The target is an FHA domain containing protein from Chloroflexota: MIICSNCASRQLDGTIFCAECGASLIDASPSESTRELHPGAIESHDPLPVSGPLPADDAQTAHMVTLVVVSSRRRIEVNLSDEALIGRADPTRGIMPDIDLGPFGGYDAGVSRRHAILSYHNGAYRVEDLGSANGTFVNGRQIKPMCATPVKHGDEIMCGTLLLRLEARNRQR

The starting binder is a nanobody (VHH) of 115 residues: QLQLVESGGGLVQAGGSMRLSCAASRNIELWRVGWHRQAPGKQRELVAKIIGSITKYADSVKGRFTISRDNTKNTVYLQMNSLKVEDTAVYYCAARPLGEPPDYWGQGTQVTVSS

The site spans strands and loops of the target. Its acidic Asp82 and Glu83 face the binder's Arg32, Lys49 and Lys56, while its Ile117, Leu130 and Met146 offer a hydrophobic surface to CDR1 and CDR2. Target Glu128 hydrogen bonds with CDR2, and target Met96 and Arg114 engage CDR3. Residues are numbered sequentially along each chain, not by an antibody scheme.

All structures and binding outcomes here are computed predictions, and none comes from an assay. Each mutant is made from, and compared with, the best design so far, called the baseline.

## Gly99 to Ser

The thing to know about Gly99 to Ser is that it greatly weakens the predicted interaction. In the baseline, this CDR3 glycine makes a backbone-to-backbone hydrogen bond with target Met96. The mutant cannot be placed reliably on the target, so its contacts are unknown. The close approach of the two backbones may require glycine's small size or unusual flexibility. Gly99 stays.

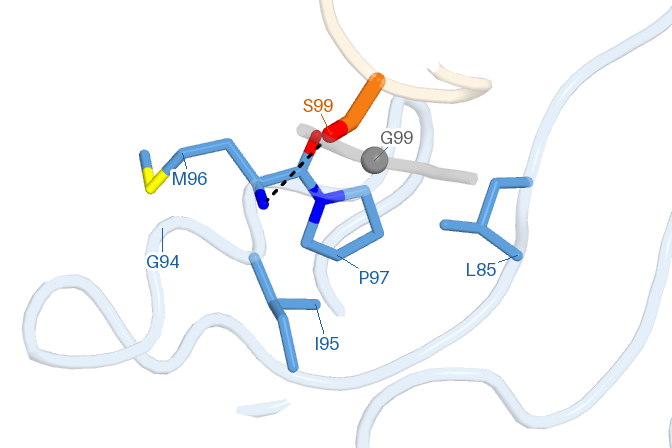
Gly99 to Ser, with the old residue in gray, the new in orange, and target Leu85, Gly94, Ile95, Met96 and Pro97 in blue. The close-ups each come from a single predicted structure, whose polar contacts are dashed; the text goes by what most predictions agree on, which may be fewer bonds.

## Gly52 to Pro and Glu100 to Leu

For the mutant combining Gly52 to Pro and Glu100 to Leu, the computed strength of binding shrinks. In CDR2, Gly52 only grazes the target, whereas proline rests against its Ile117, Leu130 and Met146. In CDR3, leucine exchanges a salt bridge with target Arg114 for packing on target Gly94. The binder shifts, bringing its Ile54 onto target Ala148 but costing its Lys56 both packing on target Asp82 and a hydrogen bond to the backbone of target Tyr120. Either replacement could be responsible, and the pair is dropped.

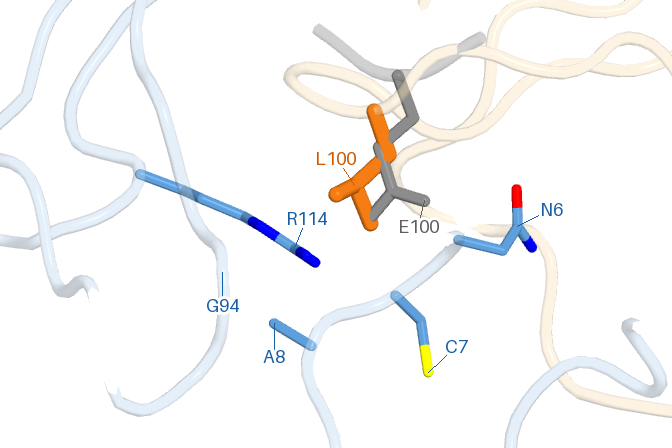
Glu100 to Leu, with the old binder laid onto the new pose, near target Asn6, Cys7, Ala8, Gly94 and Arg114.

## Pro97 to Glu

Carrying Pro97 to Glu, the binder improves on the baseline in predicted binding. The CDR3 proline scarcely reaches target Arg114, but glutamate, in an adjusted pose, lies against it and forms a salt bridge. A longer side chain ending in a negative charge suits arginine, which probably explains the gain. This mutant becomes the baseline.

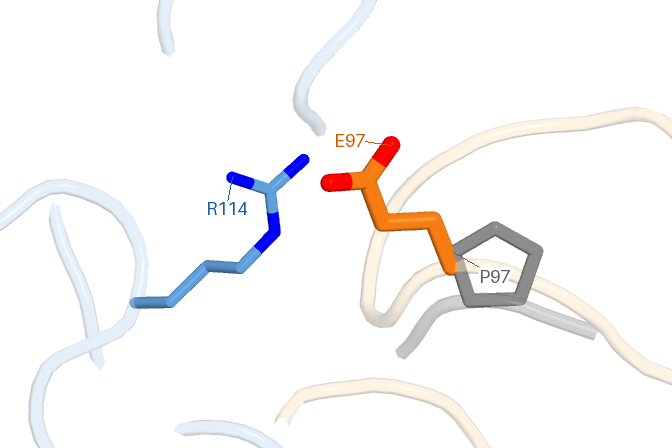
Pro97 to Glu beside target Arg114.

## Ile51 to Val

The sequence containing Ile51 to Val is predicted to bind more tightly. Isoleucine at this CDR2 position contacts target Glu83 and Ile117, while valine, one carbon smaller, keeps only Glu83. The pose shifts, and binder Lys49 gains packing against target Asp82. The smaller side chain may let CDR2 settle better against the acidic patch. Val51 is carried forward.

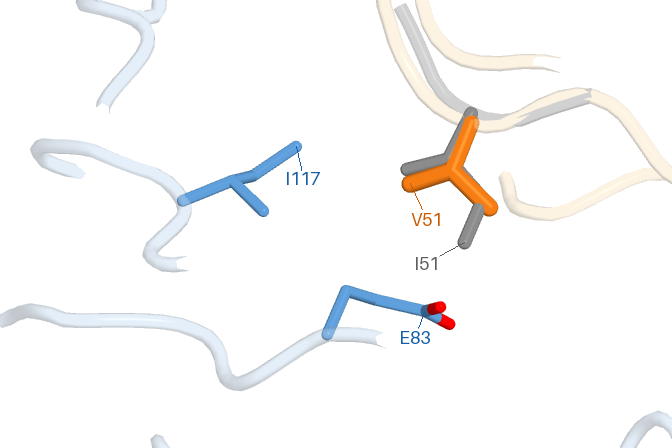
Ile51 to Val near target Glu83 and Ile117, with the old binder laid onto the new pose.

## Gly99 to Tyr

Gly99 to Tyr sharply weakens the modelled interaction. No dependable pose emerges to show what becomes of the backbone hydrogen bond with target Met96. Since small serine and bulky tyrosine both fare so poorly, this point in CDR3 seems to need glycine itself, which the baseline retains.

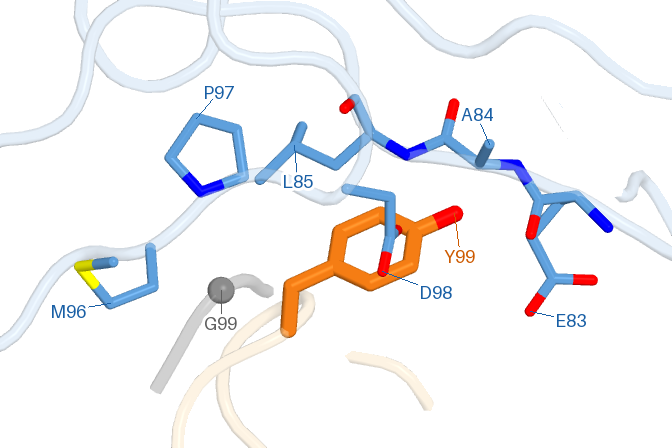
Gly99 to Tyr, laid onto the earlier design's pose, near target Glu83, Ala84, Leu85, Met96, Pro97 and Asp98.

## Tyr57 to Phe

For the Tyr57 to Phe mutant, predicted binding persists at about the same strength. Neither ring at this CDR2 position holds a steady contact with the target, consistent with a dispensable hydroxyl group. The modelled pose is different, which the local contacts do not explain. The baseline keeps Tyr57.

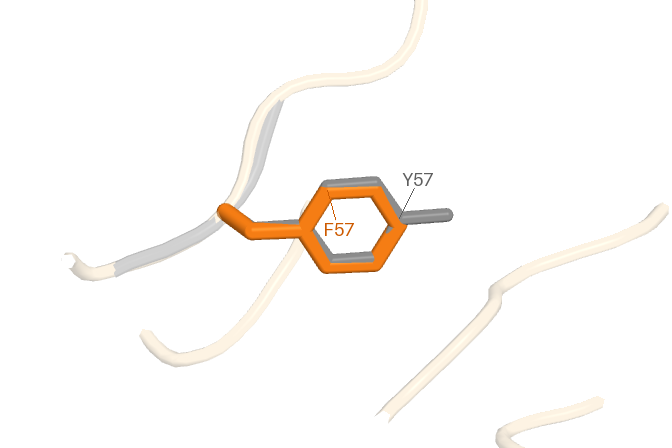
Tyr57 to Phe, with the old binder laid onto the new pose and no target residue close enough to draw.

## Val51 to Gln

With Val51 to Gln, the binder is severely impaired in computed binding. Valine sits against target Glu83, whereas the glutamine mutant yields no trustworthy arrangement of the complex. The order of valine, then isoleucine, then glutamine suggests a preference for a compact, nonpolar side chain. Val51 remains.

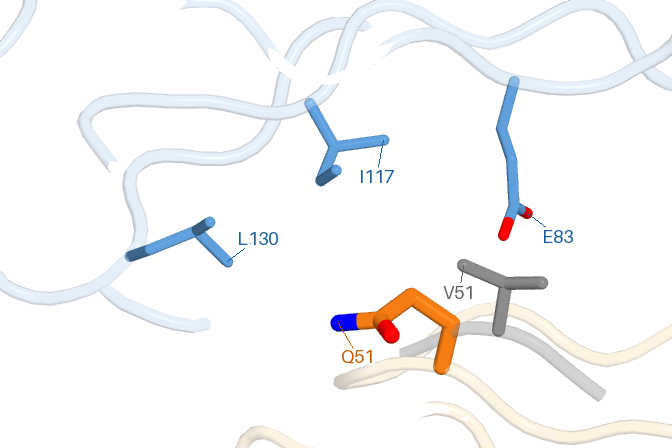
Val51 to Gln near target Glu83, Ile117 and Leu130.

## Glu29 to Ile and Glu100 to Leu

The sequence containing Glu29 to Ile and Glu100 to Leu binds more tightly in the prediction, and it adopts a different pose. In CDR1, Glu29 lies against target Met146, which isoleucine only brushes. In CDR3, leucine gives up the salt bridge with target Arg114, keeps the packing on target Ile95 and adds target Gly94.

With binder Glu97 now paired with that arginine, a second acid may be less useful than a hydrophobic group. Leu100 also appeared in the poorer mutant with Pro52, on an earlier baseline, so context matters and neither replacement can be credited alone. Both enter the baseline.

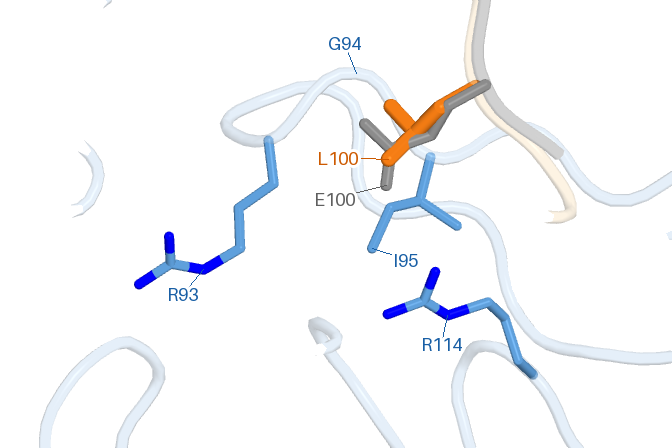
Glu100 to Leu near target Arg93, Gly94, Ile95 and Arg114, with the old binder laid onto the new pose.

## Leu30 to Arg and Tyr104 to Leu

Together, Leu30 to Arg and Tyr104 to Leu weaken the predicted interaction. In CDR1, arginine preserves leucine's packing on target Arg114 and Leu130 and adds hydrogen bonds to the target backbone at Leu130 and Gly131. Binder Ile29 also moves onto target Met146. Position 104, in CDR3, has no lasting target contact in either form. A positive charge beside target Arg114 may outweigh the added bonds, or losing the tyrosine may disturb CDR3. Neither replacement is kept.

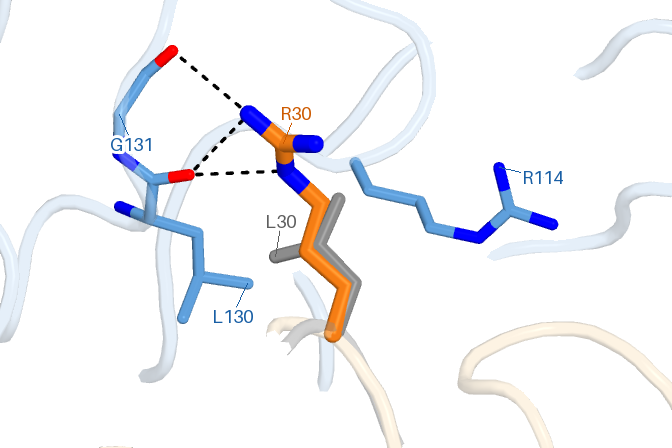
Leu30 to Arg near target Arg114, Leu130 and Gly131, with the old binder laid onto the new pose.

## Gly52 to Leu

For the Gly52 to Leu mutant, the expected strength of binding falls. Glycine lightly touches target Glu128 and Met146, while leucine presses against both, as well as target Ile117 and Leu130. The pose shifts, and binder Leu98 moves from target Leu85 to Ile117. Bulk here seems to displace the binder even as it adds contacts, a reading that also fits the earlier mutant containing Pro52. Gly52 stays.

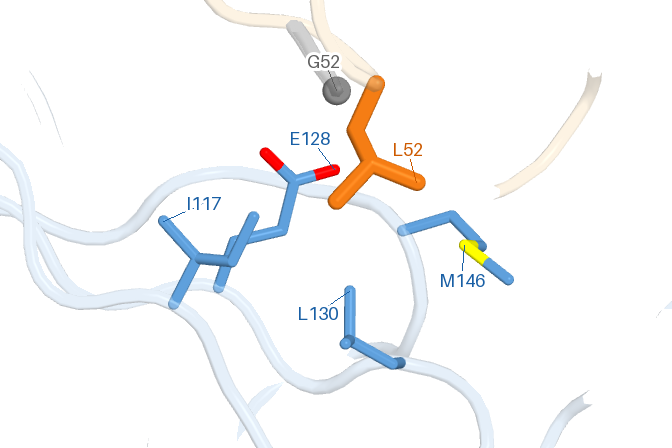
Gly52 to Leu among target Ile117, Glu128, Leu130 and Met146.

## Asn27 to Met and Tyr104 to Arg

Carrying Asn27 to Met and Tyr104 to Arg, the binder falls below the baseline in predicted binding. Asn27 in CDR1 has no stable partner on the target, but methionine reaches its Phe17 and Gly22, and binder Ile29 gains contact with its Met146. Position 104 again stays off the interface. These contacts do not explain the loss, which could arise within the binder's own loops. The baseline is unchanged.

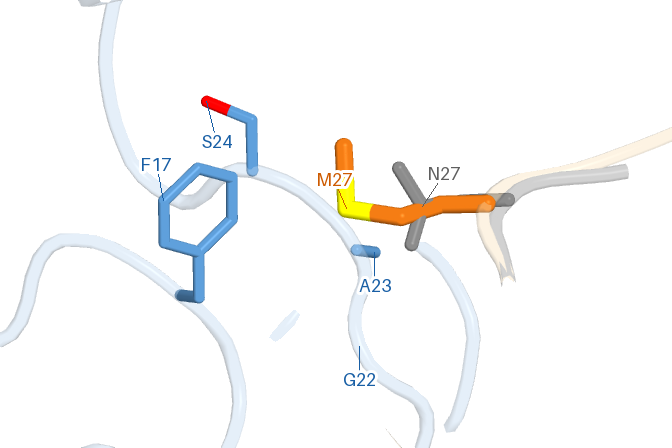
Asn27 to Met near target Phe17, Gly22, Ala23 and Ser24, with the old binder laid onto the new pose.

## Leu30 to Lys and Ser53 to Arg

The sequence containing Leu30 to Lys and Ser53 to Arg is modelled as binding far more loosely. Lysine keeps the packing on target Arg114 and Leu130 and hydrogen bonds to the latter's backbone, but it brings like charges together.

In CDR2, Ser53 hydrogen bonds to target Glu128 through both backbone and side chain, and also to the backbone of target Ala148. Of these, arginine retains only the bond from its own backbone, and it lies along Glu128 and bonds to the backbone of target Met146 instead. Charge repulsion and the loss of serine's short-range bonds may both contribute. Neither replacement is adopted.

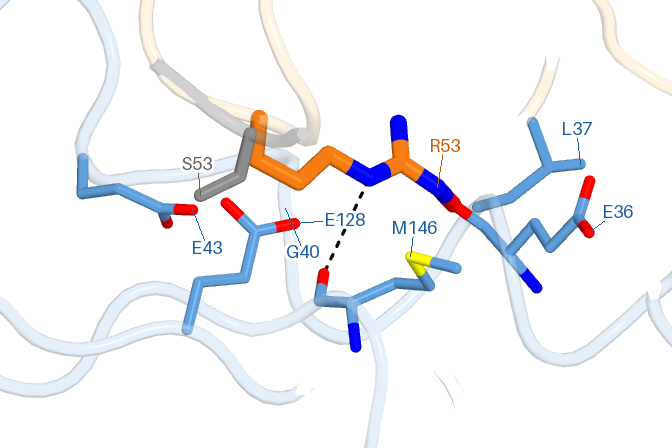
Ser53 to Arg near target Glu36, Leu37, Gly40, Glu43, Glu128 and Met146, with the old binder laid onto the new pose.

## Glu97 to Trp

The main point about Glu97 to Trp is that it greatly weakens the computed interaction. Tryptophan cannot reproduce glutamate's salt bridge with target Arg114, and the mutant's placement is uncertain. Proline also lacked that bridge yet allowed a defined pose, so the large ring probably imposes a further steric cost. Glu97 is retained.

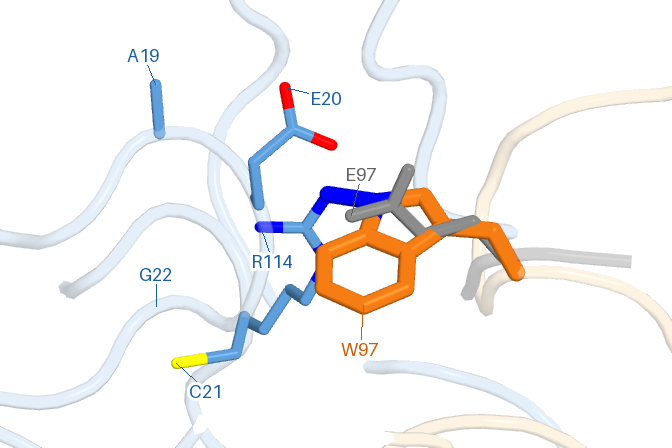
Glu97 to Trp near target Ala19, Glu20, Cys21, Gly22 and Arg114.

## Ser53 to Asn and Lys56 to Tyr

For the mutant with Ser53 to Asn and Lys56 to Tyr, predicted binding strength declines. Asparagine preserves the hydrogen bonds with target Glu128 but switches from the backbone of target Ala148 to that of Met146. Further along CDR2, Lys56 forms salt bridges with target Asp58 and Asp82, whereas tyrosine merely skims Asp82. Lost charge pairing is a plausible cause, although the two replacements are not separated. The baseline stands.

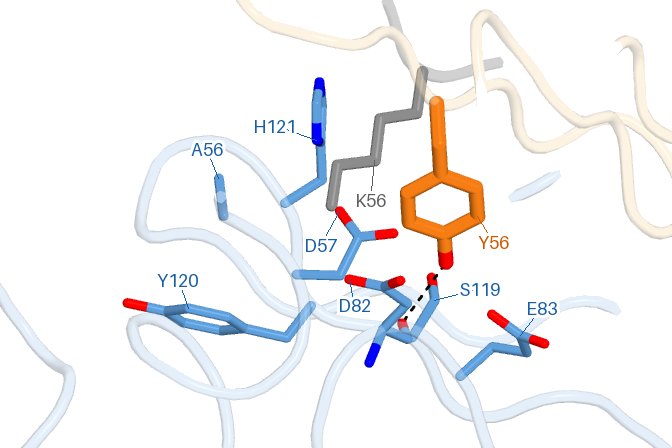
Lys56 to Tyr near target Ala56, Asp57, Asp82, Glu83, Ser119, Tyr120 and His121.

## Leu100 to Asp and Tyr104 to Phe

Carrying Leu100 to Asp and Tyr104 to Phe, the binder is impaired in modelled binding. Leucine rests on target Gly94 and Ile95, while aspartate makes only glancing contacts, forming no salt bridge with nearby target Arg93 or Arg114. As the pose shifts, binder Lys49 loses its packing on target Asp82. Neither residue at position 104 steadily engages the target, so the lost leucine packing is the more visible explanation, though it is not isolated. Both replacements are set aside.

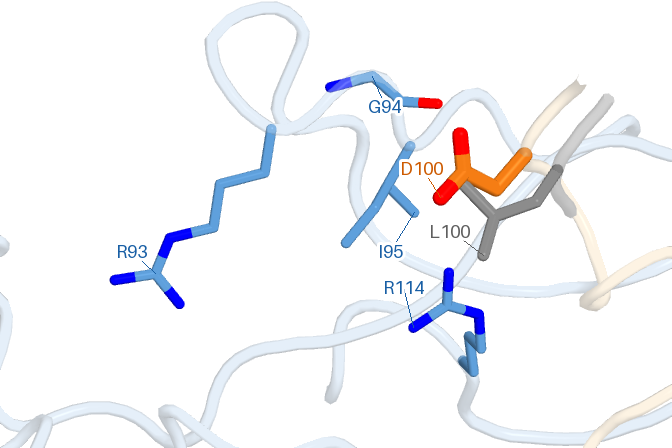
Leu100 to Asp near target Arg93, Gly94, Ile95 and Arg114.

## Ala58 to Arg

The sequence containing Ala58 to Arg is predicted to bind about as tightly as the baseline. Alanine at this CDR2 position makes no consistent target contact. Arginine forms a salt bridge with target Asp57, and the shifted pose brings binder Ile29 onto target Phe17. The bridge may only just repay the cost of ordering and desolvating a flexible side chain. Ala58 stays.

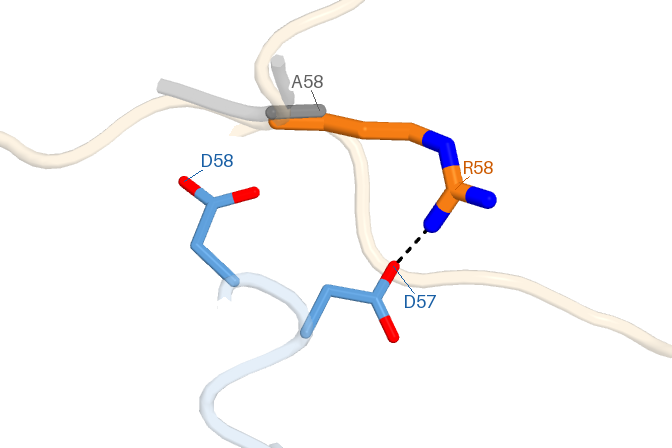
Ala58 to Arg near target Asp57 and Asp58.

## The resulting interface

The best design of the series combines Glu29 to Ile, Ile51 to Val, Pro97 to Glu and Glu100 to Leu. Its predicted binding is far better than that of the starting design, and its interface is modelled with confidence.

Its sequence is: QLQLVESGGGLVQAGGSMRLSCAASRNIILWRVGWHRQAPGKQRELVAKIVGSITKYADSVKGRFTISRDNTKNTVYLQMNSLKVEDTAVYYCAARELGLPPDYWGQGTQVTVSS

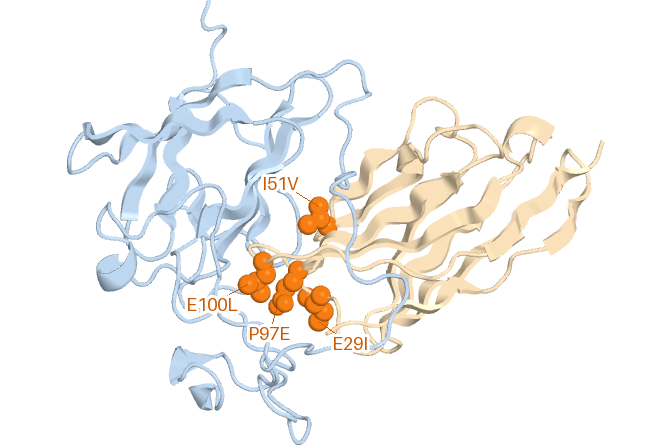
The whole final complex, with the target in pale blue, the binder in pale orange and side chains that differ from the start as orange spheres.

The predictions favor a binder that matches the target's charges locally. Basic side chains at binder positions 32, 49 and 56 meet the target's acidic Asp58, Asp82 and Glu83, while glutamate at 97 pairs with target Arg114. A small hydrogen-bonding serine at 53 fits target Glu128 and the backbone of Ala148. Nonpolar binder residues complete the surface, with compact Val51 against target Glu83, Leu30 on Arg114 and Leu130, Ile54 on Ile117, and Leu98 on Leu85. Binder Leu100, on target Gly94 and Ile95, is favored in the company of Ile29, Val51 and Glu97.

The predictions also favor keeping glycine at binder positions 52 and 99. They argue against a long polar residue at 51 and a bulky aromatic at 97. Less directly, through paired replacements, they disfavor a positive charge at 30, a larger residue at 53, loss of the lysine at 56 and aspartate at 100. Added contacts alone are a poor guide to predicted binding at this site.